# Shaping a minibinder for a MarR family regulator

The target is a MarR family winged helix-turn-helix transcriptional regulator from Pseudomaricurvus.

Target sequence: MTFALNQSYTYWISRLANLLQESFNRELQTLDVTWPQWMVVNTVSRGVADTPAEVARQLGVDRSAVTRLLDRLEKKGLLQRQHSQQDRRSVTLSMTPGGALMVEHMDEAAERHQRDILATLPESEQQMLKLQLSRLLRELGVESRDTWKSWRSAR

Starting binder sequence: MTDEEVLREYRAELKRRFRGKLTPEEPVRIAKAMNEAYNEAEGDAERIRRALERLLRRVERLVRRR

Folding the sequences together gives this model.
Amino acid sequence: MTFALNQSYTYWISRLANLLQESFNRELQTLDVTWPQWMVVNTVSRGVADTPAEVARQLGVDRSAVTRLLDRLEKKGLLQRQHSQQDRRSVTLSMTPGGALMVEHMDEAAERHQRDILATLPESEQQMLKLQLSRLLRELGVESRDTWKSWRSAR
Amino acid sequence: MTDEEVLREYRAELKRRFRGKLTPEEPVRIAKAMNEAYNEAEGDAERIRRALERLLRRVERLVRRR
Repeated sequence: MTFALNQSYTYWISRLANLLQESFNRELQTLDVTWPQWMVVNTVSRGVADTPAEVARQLGVDRSAVTRLLDRLEKKGLLQRQHSQQDRRSVTLSMTPGGALMVEHMDEAAERHQRDILATLPESEQQMLKLQLSRLLRELGVESRDTWKSWRSAR
Repeated sequence: MTDEEVLREYRAELKRRFRGKLTPEEPVRIAKAMNEAYNEAEGDAERIRRALERLLRRVERLVRRR
């Protein structure tokens, strides 16, 4: 009895993720951001998270990696960190004016990239793919709580 | 108007006037110029509006020269 590599969903998903990340980085290159930086900017600009701790939890990235991403994004003038007057250890995140402009261009790049990678799938199959991926992530305990909470708050 | 409302209107104006007309590098440069204009205005909405209007005219001139 054998379990070949091409039977492994872990292999298929990992290989697909690497290819998608590489092609998205190419789309983002002219905007001077990497896809991890894009994830942080998107999370903050959409109001999903406004502290480094919440960004880390939302993205499943450790706090030190988030700090390094925020350092670079602040140097690029896309985000800024502010200390709370009530608790100086508290940091809140906000978009700079230039960051807000760049979000619009990043949205266009992300939409174009997603359209290109899904172009051969009928719309119903695209929705089924998203549904199955979200089910697997929910079973693994990754996204459903924070995504659900943010969606209900927007209501 | 608040400075956030002024900035939002200016971003909308940039998008309306220059959709498809900017080089790939120009959005980054415009973003930096917006931050500079905002910081120089020190929270004064009228100064922000004037600085953004100057920036709009510079972008217009740049696009027209091509």

All structures and binding effects described here are computed, not measured.

## Design 1: P27I

P27I renders the binder far more potent in the prediction. In the binder's second helix, Ile27 rests against the target's His105, as proline did. Elsewhere, binder Leu14 now reaches target Leu101, and binder Met34 reaches target Pro97. Isoleucine offers more hydrophobic surface and restores a backbone NH, which may help the helix settle. This design becomes the incumbent, the best so far and the base for further changes.

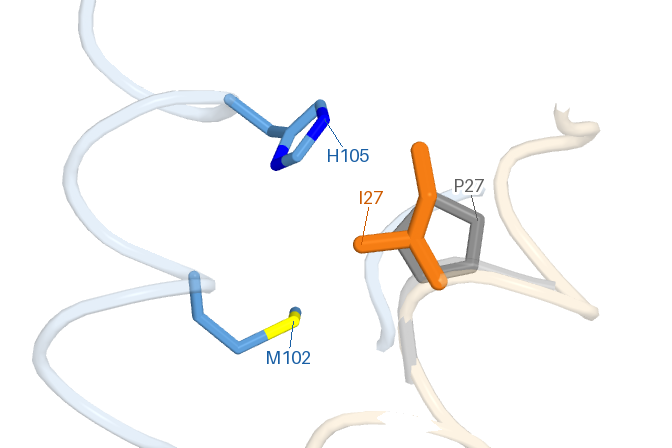
P27I beside target Met102 and His105, with the old side chain gray, the new one orange and target residues blue. These views use one predicted model apiece and draw its polar contacts as dashes; the text counts only contacts that most of the models share.

## Design 2: Y38G

Put simply, Y38G is predicted to make the binder stick far less tightly. Tyr38, in the second helix, lies against target Pro97; with glycine, no reliable complex emerges. Losing a favorable aromatic–proline pairing could explain this, as could glycine's tendency to loosen helices. Tyr38 stays.

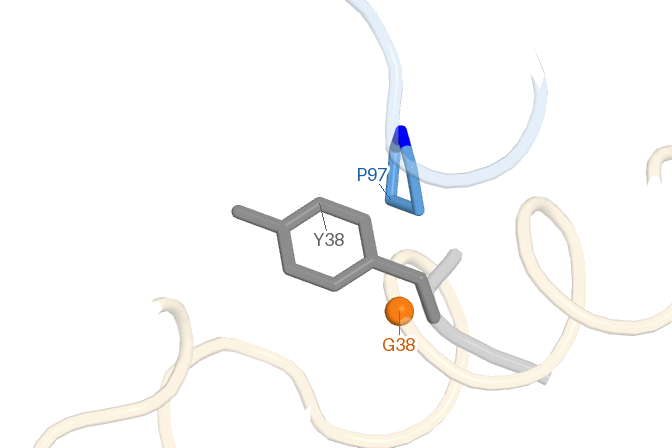
Y38G near target Pro97.

## Design 3: P24G

For P24G, predicted binding is up. Early in the second helix, Pro24 sits against target Thr30, whereas glycine only grazes Thr30 and Leu31. Binder Ile27, however, gains contact with target Leu31 and Leu101. Removing the ring may let the helix seat better. The incumbent now carries P27I+P24G.

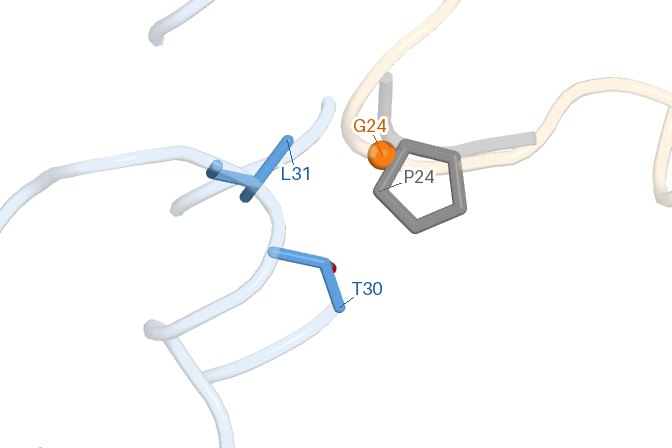
P24G near target Thr30 and Leu31.

## Design 4: K15R

On this prediction, K15R would make binding about the same. Lys15, in the first helix, brushes target Glu108, while arginine forms a salt bridge with target Glu104. Binder Arg11 already pairs with that glutamate, so another partner may add little. Lys15 is kept.

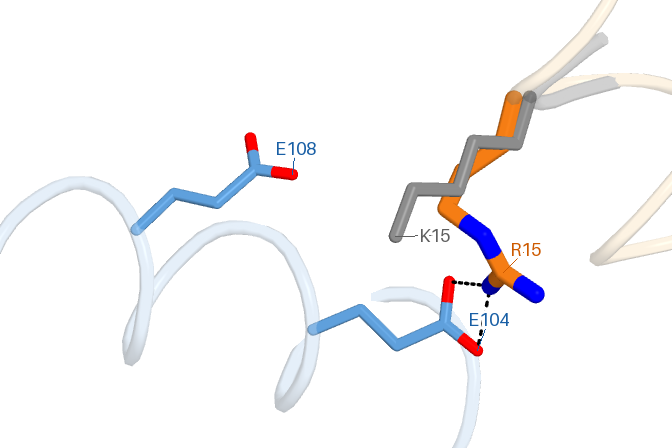
K15R with target Glu104 and Glu108.

## Design 5: G24R

G24R leaves the binder far less potent in the model. Unlike glycine, arginine lies firmly against target Thr30 and Leu31, hydrogen-bonds to Thr30 and the backbone of target Glu27, and forms a salt bridge with Glu27. But it approaches the like-charged target Arg112, and binder Ile27 loses Leu31. These costs apparently outweigh the new bonds, and Gly24 remains.

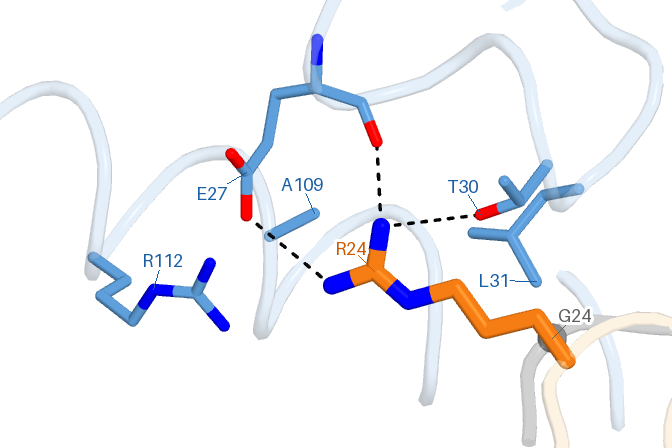
G24R among target Glu27, Thr30, Leu31 and Arg112.

## Design 6: G24F

G24F is expected to make the binder stick much less tightly. The ring presses on target Thr30 and Leu31, which glycine merely skims, while binder Ile27 and Val28 both lose Leu31. Phenylalanine is uncharged, so bulk itself seems to displace better packing. The incumbent stands.

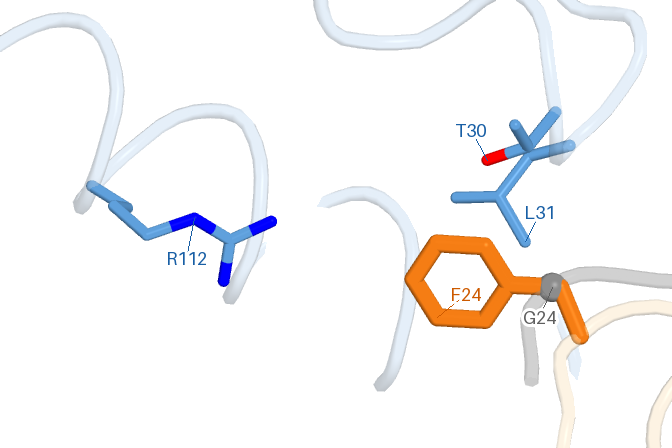
G24F with target Thr30, Leu31 and Arg112.

## Design 7: L7F

The computed call for L7F is that binding is up. Both leucine and phenylalanine reach from the first helix to target Pro97. The partner is unchanged, but a flat aromatic face plausibly fits the proline ring better. The incumbent becomes P27I+P24G+L7F.

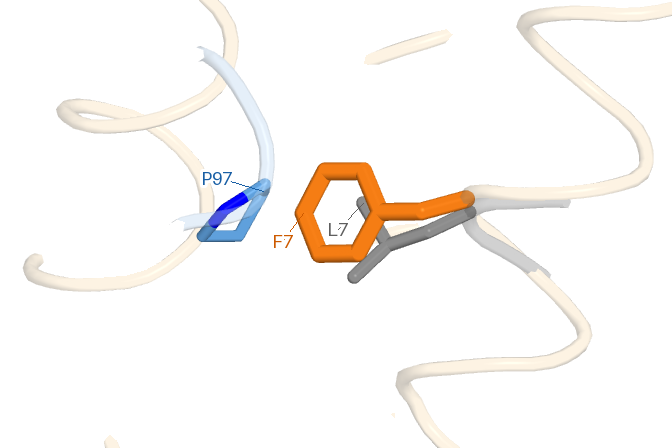
L7F beside target Pro97.

## Design 8: N35Q

N35Q would make predicted binding much weaker. Asn35, in the second helix, hydrogen-bonds to target Thr96 and to the backbone of target Gly77 and Gly98. Glutamine bonds to and leans on Thr96 but misses both glycines. Binder Arg11 also stops packing against target Glu104, and binder Ile27 loses target Leu101. The extra methylene probably carries the amide out of position. Asn35 stays.

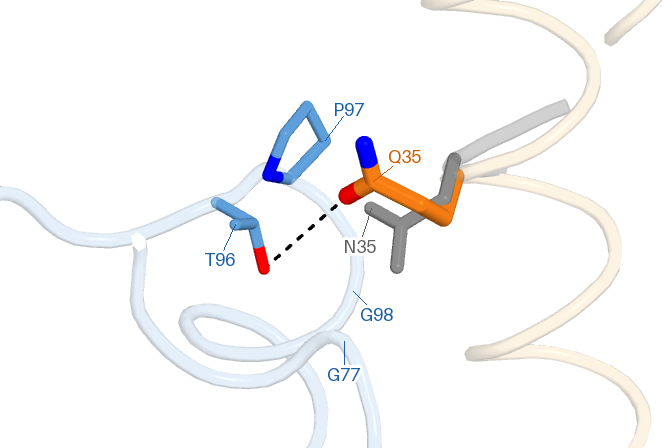
N35Q with target Gly77, Thr96 and Gly98.

## Design 9: R11K

R11K renders the binder less potent in the prediction. Arg11, in the first helix, lies across target Ala100, Leu101 and Glu104 and forms a salt bridge with the last. Lysine keeps everything except the packing against Glu104, suggesting that arginine's broad guanidinium group contributes shape as well as charge. Arg11 is retained.

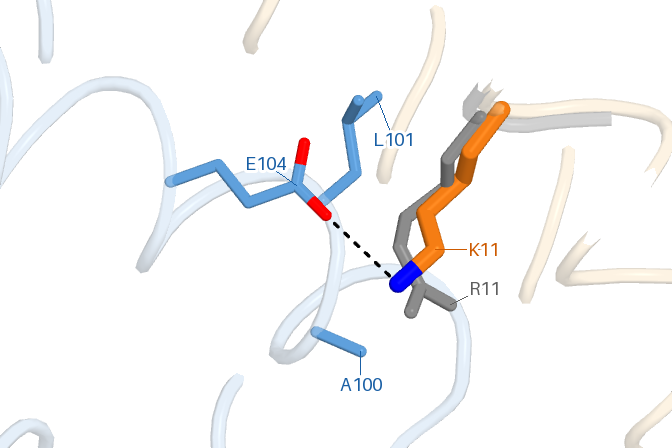
R11K against target Ala100, Leu101 and Glu104.

## Design 10: N35M

Put simply, N35M makes the modelled binder stick far less tightly. No dependable pose is found, so its contacts cannot be read. Methionine is longer than asparagine and lacks an amide, so it presumably cannot replace the hydrogen bonds to target Gly77, Thr96 and Gly98. The incumbent holds.

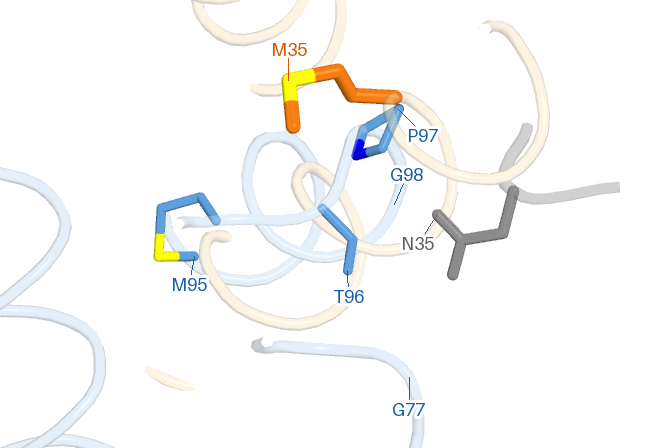
N35M laid onto the earlier design's pose, near target Gly77, Thr96 and Gly98.

## Design 11: F7A

With F7A, predicted binding is down. Phe7 covers target Pro97, whereas alanine makes no lasting contact with the target. A methyl group is probably too short to span the gap. Phe7 stays.

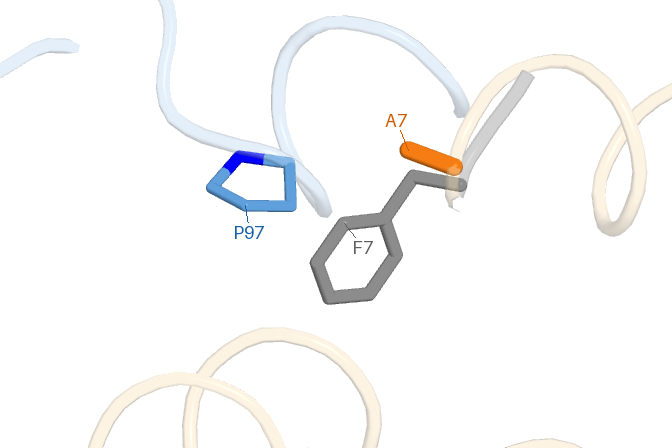
F7A near target Pro97.

## Design 12: N35I

On this prediction, N35I would make binding far weaker. Again, the model cannot place the binder with confidence. Isoleucine's branched hydrocarbon cannot hydrogen-bond to target Gly77, Thr96 or Gly98. Together with glutamine and methionine, it suggests that this site needs both asparagine's polarity and its length. Asn35 remains.

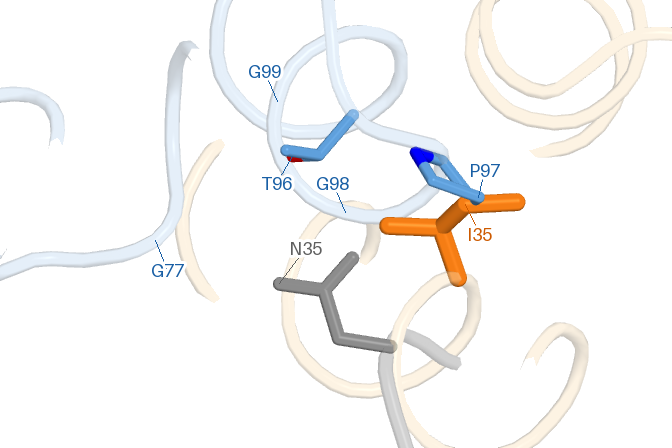
N35I laid onto the earlier design's pose, near target Gly77, Thr96 and Gly98.

## Design 13: G24D

G24D is predicted to leave the binder far less potent. Glycine's light touch on target Thr30 and Leu31 gives way to a complex too uncertain to interpret. Positive, negative and aromatic replacements have now all fared badly, which points toward limited room more than any particular charge. Gly24 is kept.

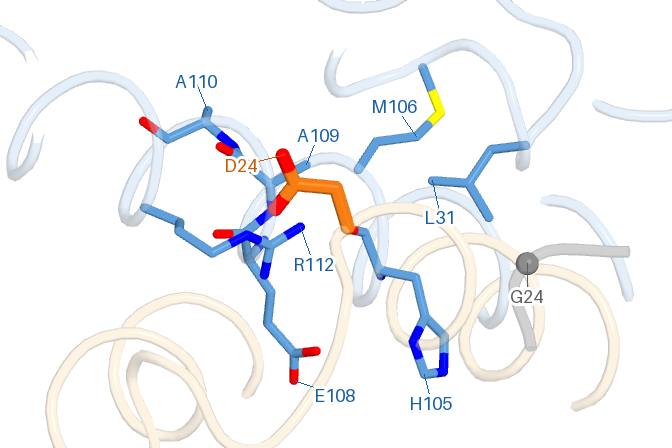
G24D laid onto the earlier design's pose, near target Leu31, His105, Glu108 and Arg112.

## Design 14: G24Q

G24Q makes the binder stick less tightly in the model, though the drop is milder than with arginine, phenylalanine or aspartate. Glutamine hydrogen-bonds to target Thr30 and settles against Thr30 and Leu31. In exchange, binder Glu25 loses its backbone hydrogen bond with Thr30, and binder Ile27 loses Leu31. Once more, a side chain here seems to cost its neighbors more than it adds. The incumbent is unchanged.

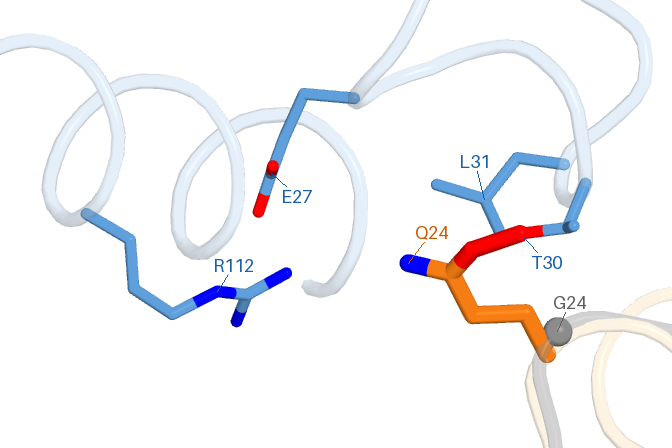
G24Q with target Glu27, Thr30, Leu31 and Arg112.

## Design 15: E25I

For E25I, computed binding is essentially flat. Glu25, in the second helix, hydrogen-bonds to target Thr30 from backbone to backbone, and isoleucine does the same. The bond needs no side-chain atoms, which likely explains why trading a charge for a hydrocarbon matters so little. Glu25 stays.

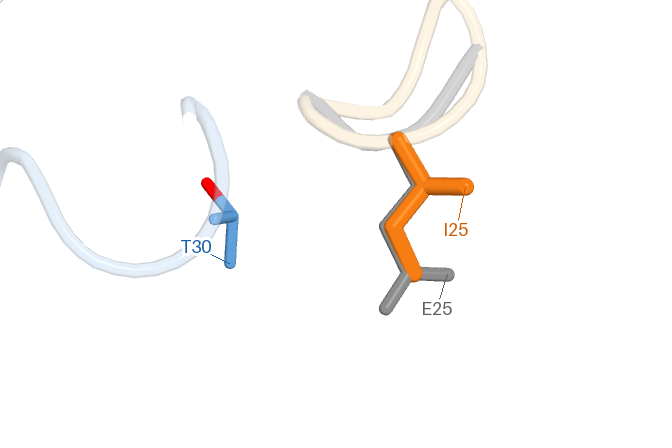
E25I beside target Thr30.

## Design 16: R11H

R11H would make predicted binding much weaker. Histidine still touches target Ala100 and Leu101, but it loses both the packing and the salt bridge with Glu104, probably because it is shorter and mostly uncharged. Lysine kept that bridge and suffered less, consistent with both charge and shape counting. Arg11 remains.

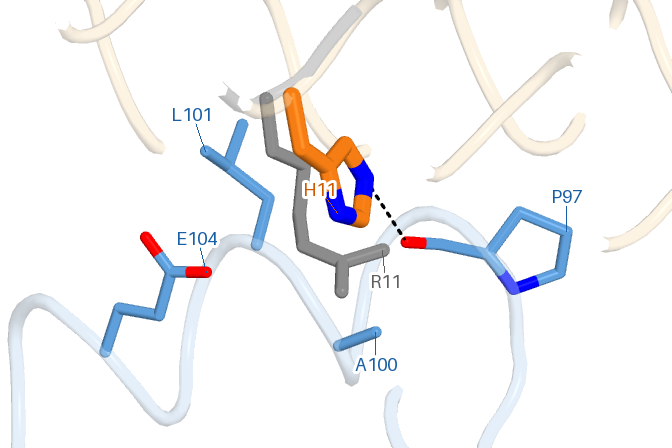
R11H with target Ala100, Leu101 and Glu104.

## Design 17: E25D

E25D renders the binder neither more nor less potent in the prediction. The shorter acid preserves the backbone hydrogen bond with target Thr30, supporting the idea that the main chain does the work here. The incumbent keeps Glu25.

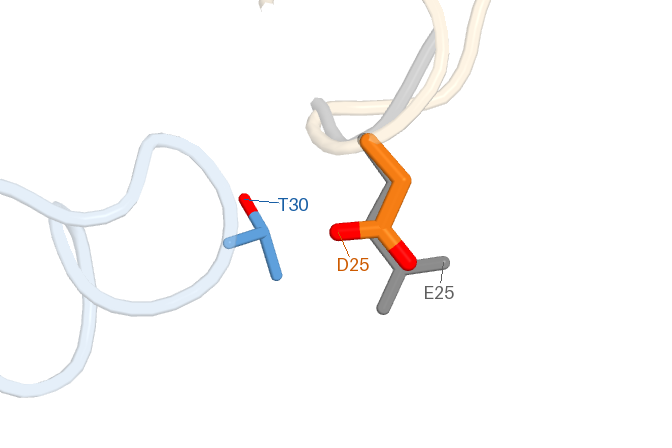
E25D beside target Thr30.

## Design 18: A31V

Put simply, A31V is expected to make the binder stick far less tightly. Ala31, in the second helix, nestles against target Gly98 and Met102. Valine keeps both and adds target Leu101, but binder Ile27 loses Leu101 and binder Val28 loses Met102. The extra methyl groups probably wedge the helices apart. Ala31 stays.

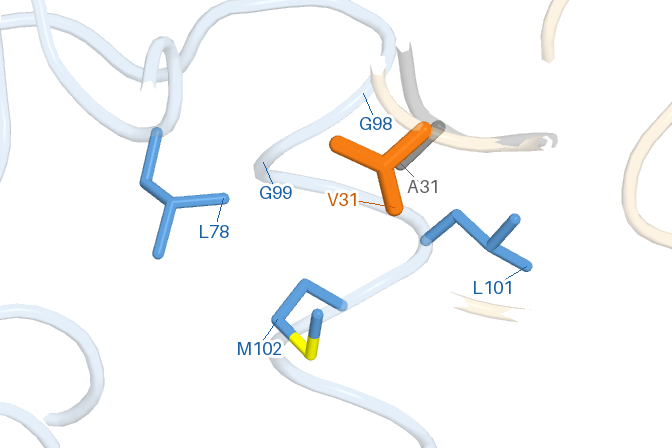
A31V against target Gly98, Leu101 and Met102.

## Design 19: F7I

With F7I, predicted binding is sharply down. Isoleucine touches target Pro97 just as phenylalanine does, so the contacts do not explain the loss. It falls further than alanine, and its isomer leucine served in earlier incumbents, so branching next to the backbone may fit poorly here. Phe7 is retained.

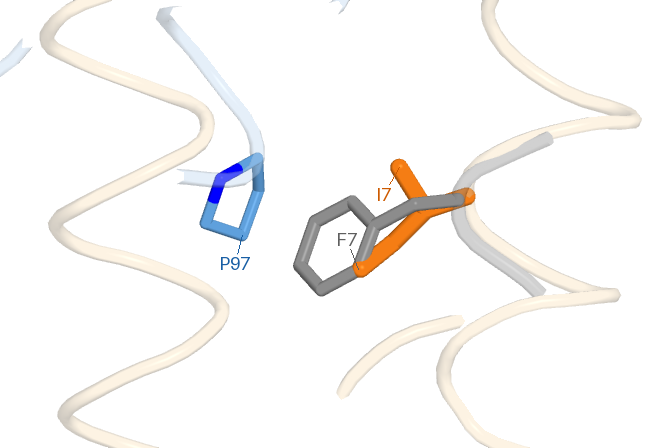
F7I beside target Pro97.

## The best design overall

The final incumbent carries L7F+P24G+P27I and is predicted to bind far better than the starting binder, with a confidently modelled interface.

Final binder sequence: MTDEEVFREYRAELKRRFRGKLTGEEIVRIAKAMNEAYNEAEGDAERIRRALERLLRRVERLVRRR

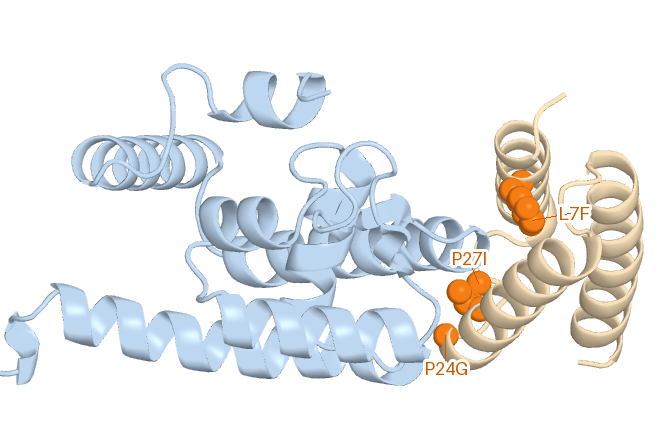
The final complex, with the target pale blue, the binder pale orange and the side chains that differ from the start as orange spheres.

## What this target wants from a binder

The predictions favor hydrophobic coverage of the target helix running from Pro97 to His105. Aromatic binder residues, Phe7 and Tyr38, suit Pro97. Binder Ile27 spans target Leu31, Leu101 and His105. Around it, binder Leu14, Ile30 and Met34 meet Leu101, and Val28 meets Leu31 and Met102, though those positions were not varied.

The favored polar anchors are specific. Binder position 35 calls for asparagine, to bond with target Gly77, Thr96 and Gly98. Position 11 calls for arginine, which both lies against target Glu104 and pairs with its charge.

Where the chains come close, the predictions favor small residues: glycine at binder position 24 and alanine at 31. Positions 15 and 25 tolerate the changes tried, without gain. They disfavor extra bulk at 24 or 31, a longer or nonpolar residue at 35, lysine or histidine at 11, alanine or isoleucine at 7, proline at 27 and glycine at 38. Above all, they discourage adding a contact at the cost of the packing around it.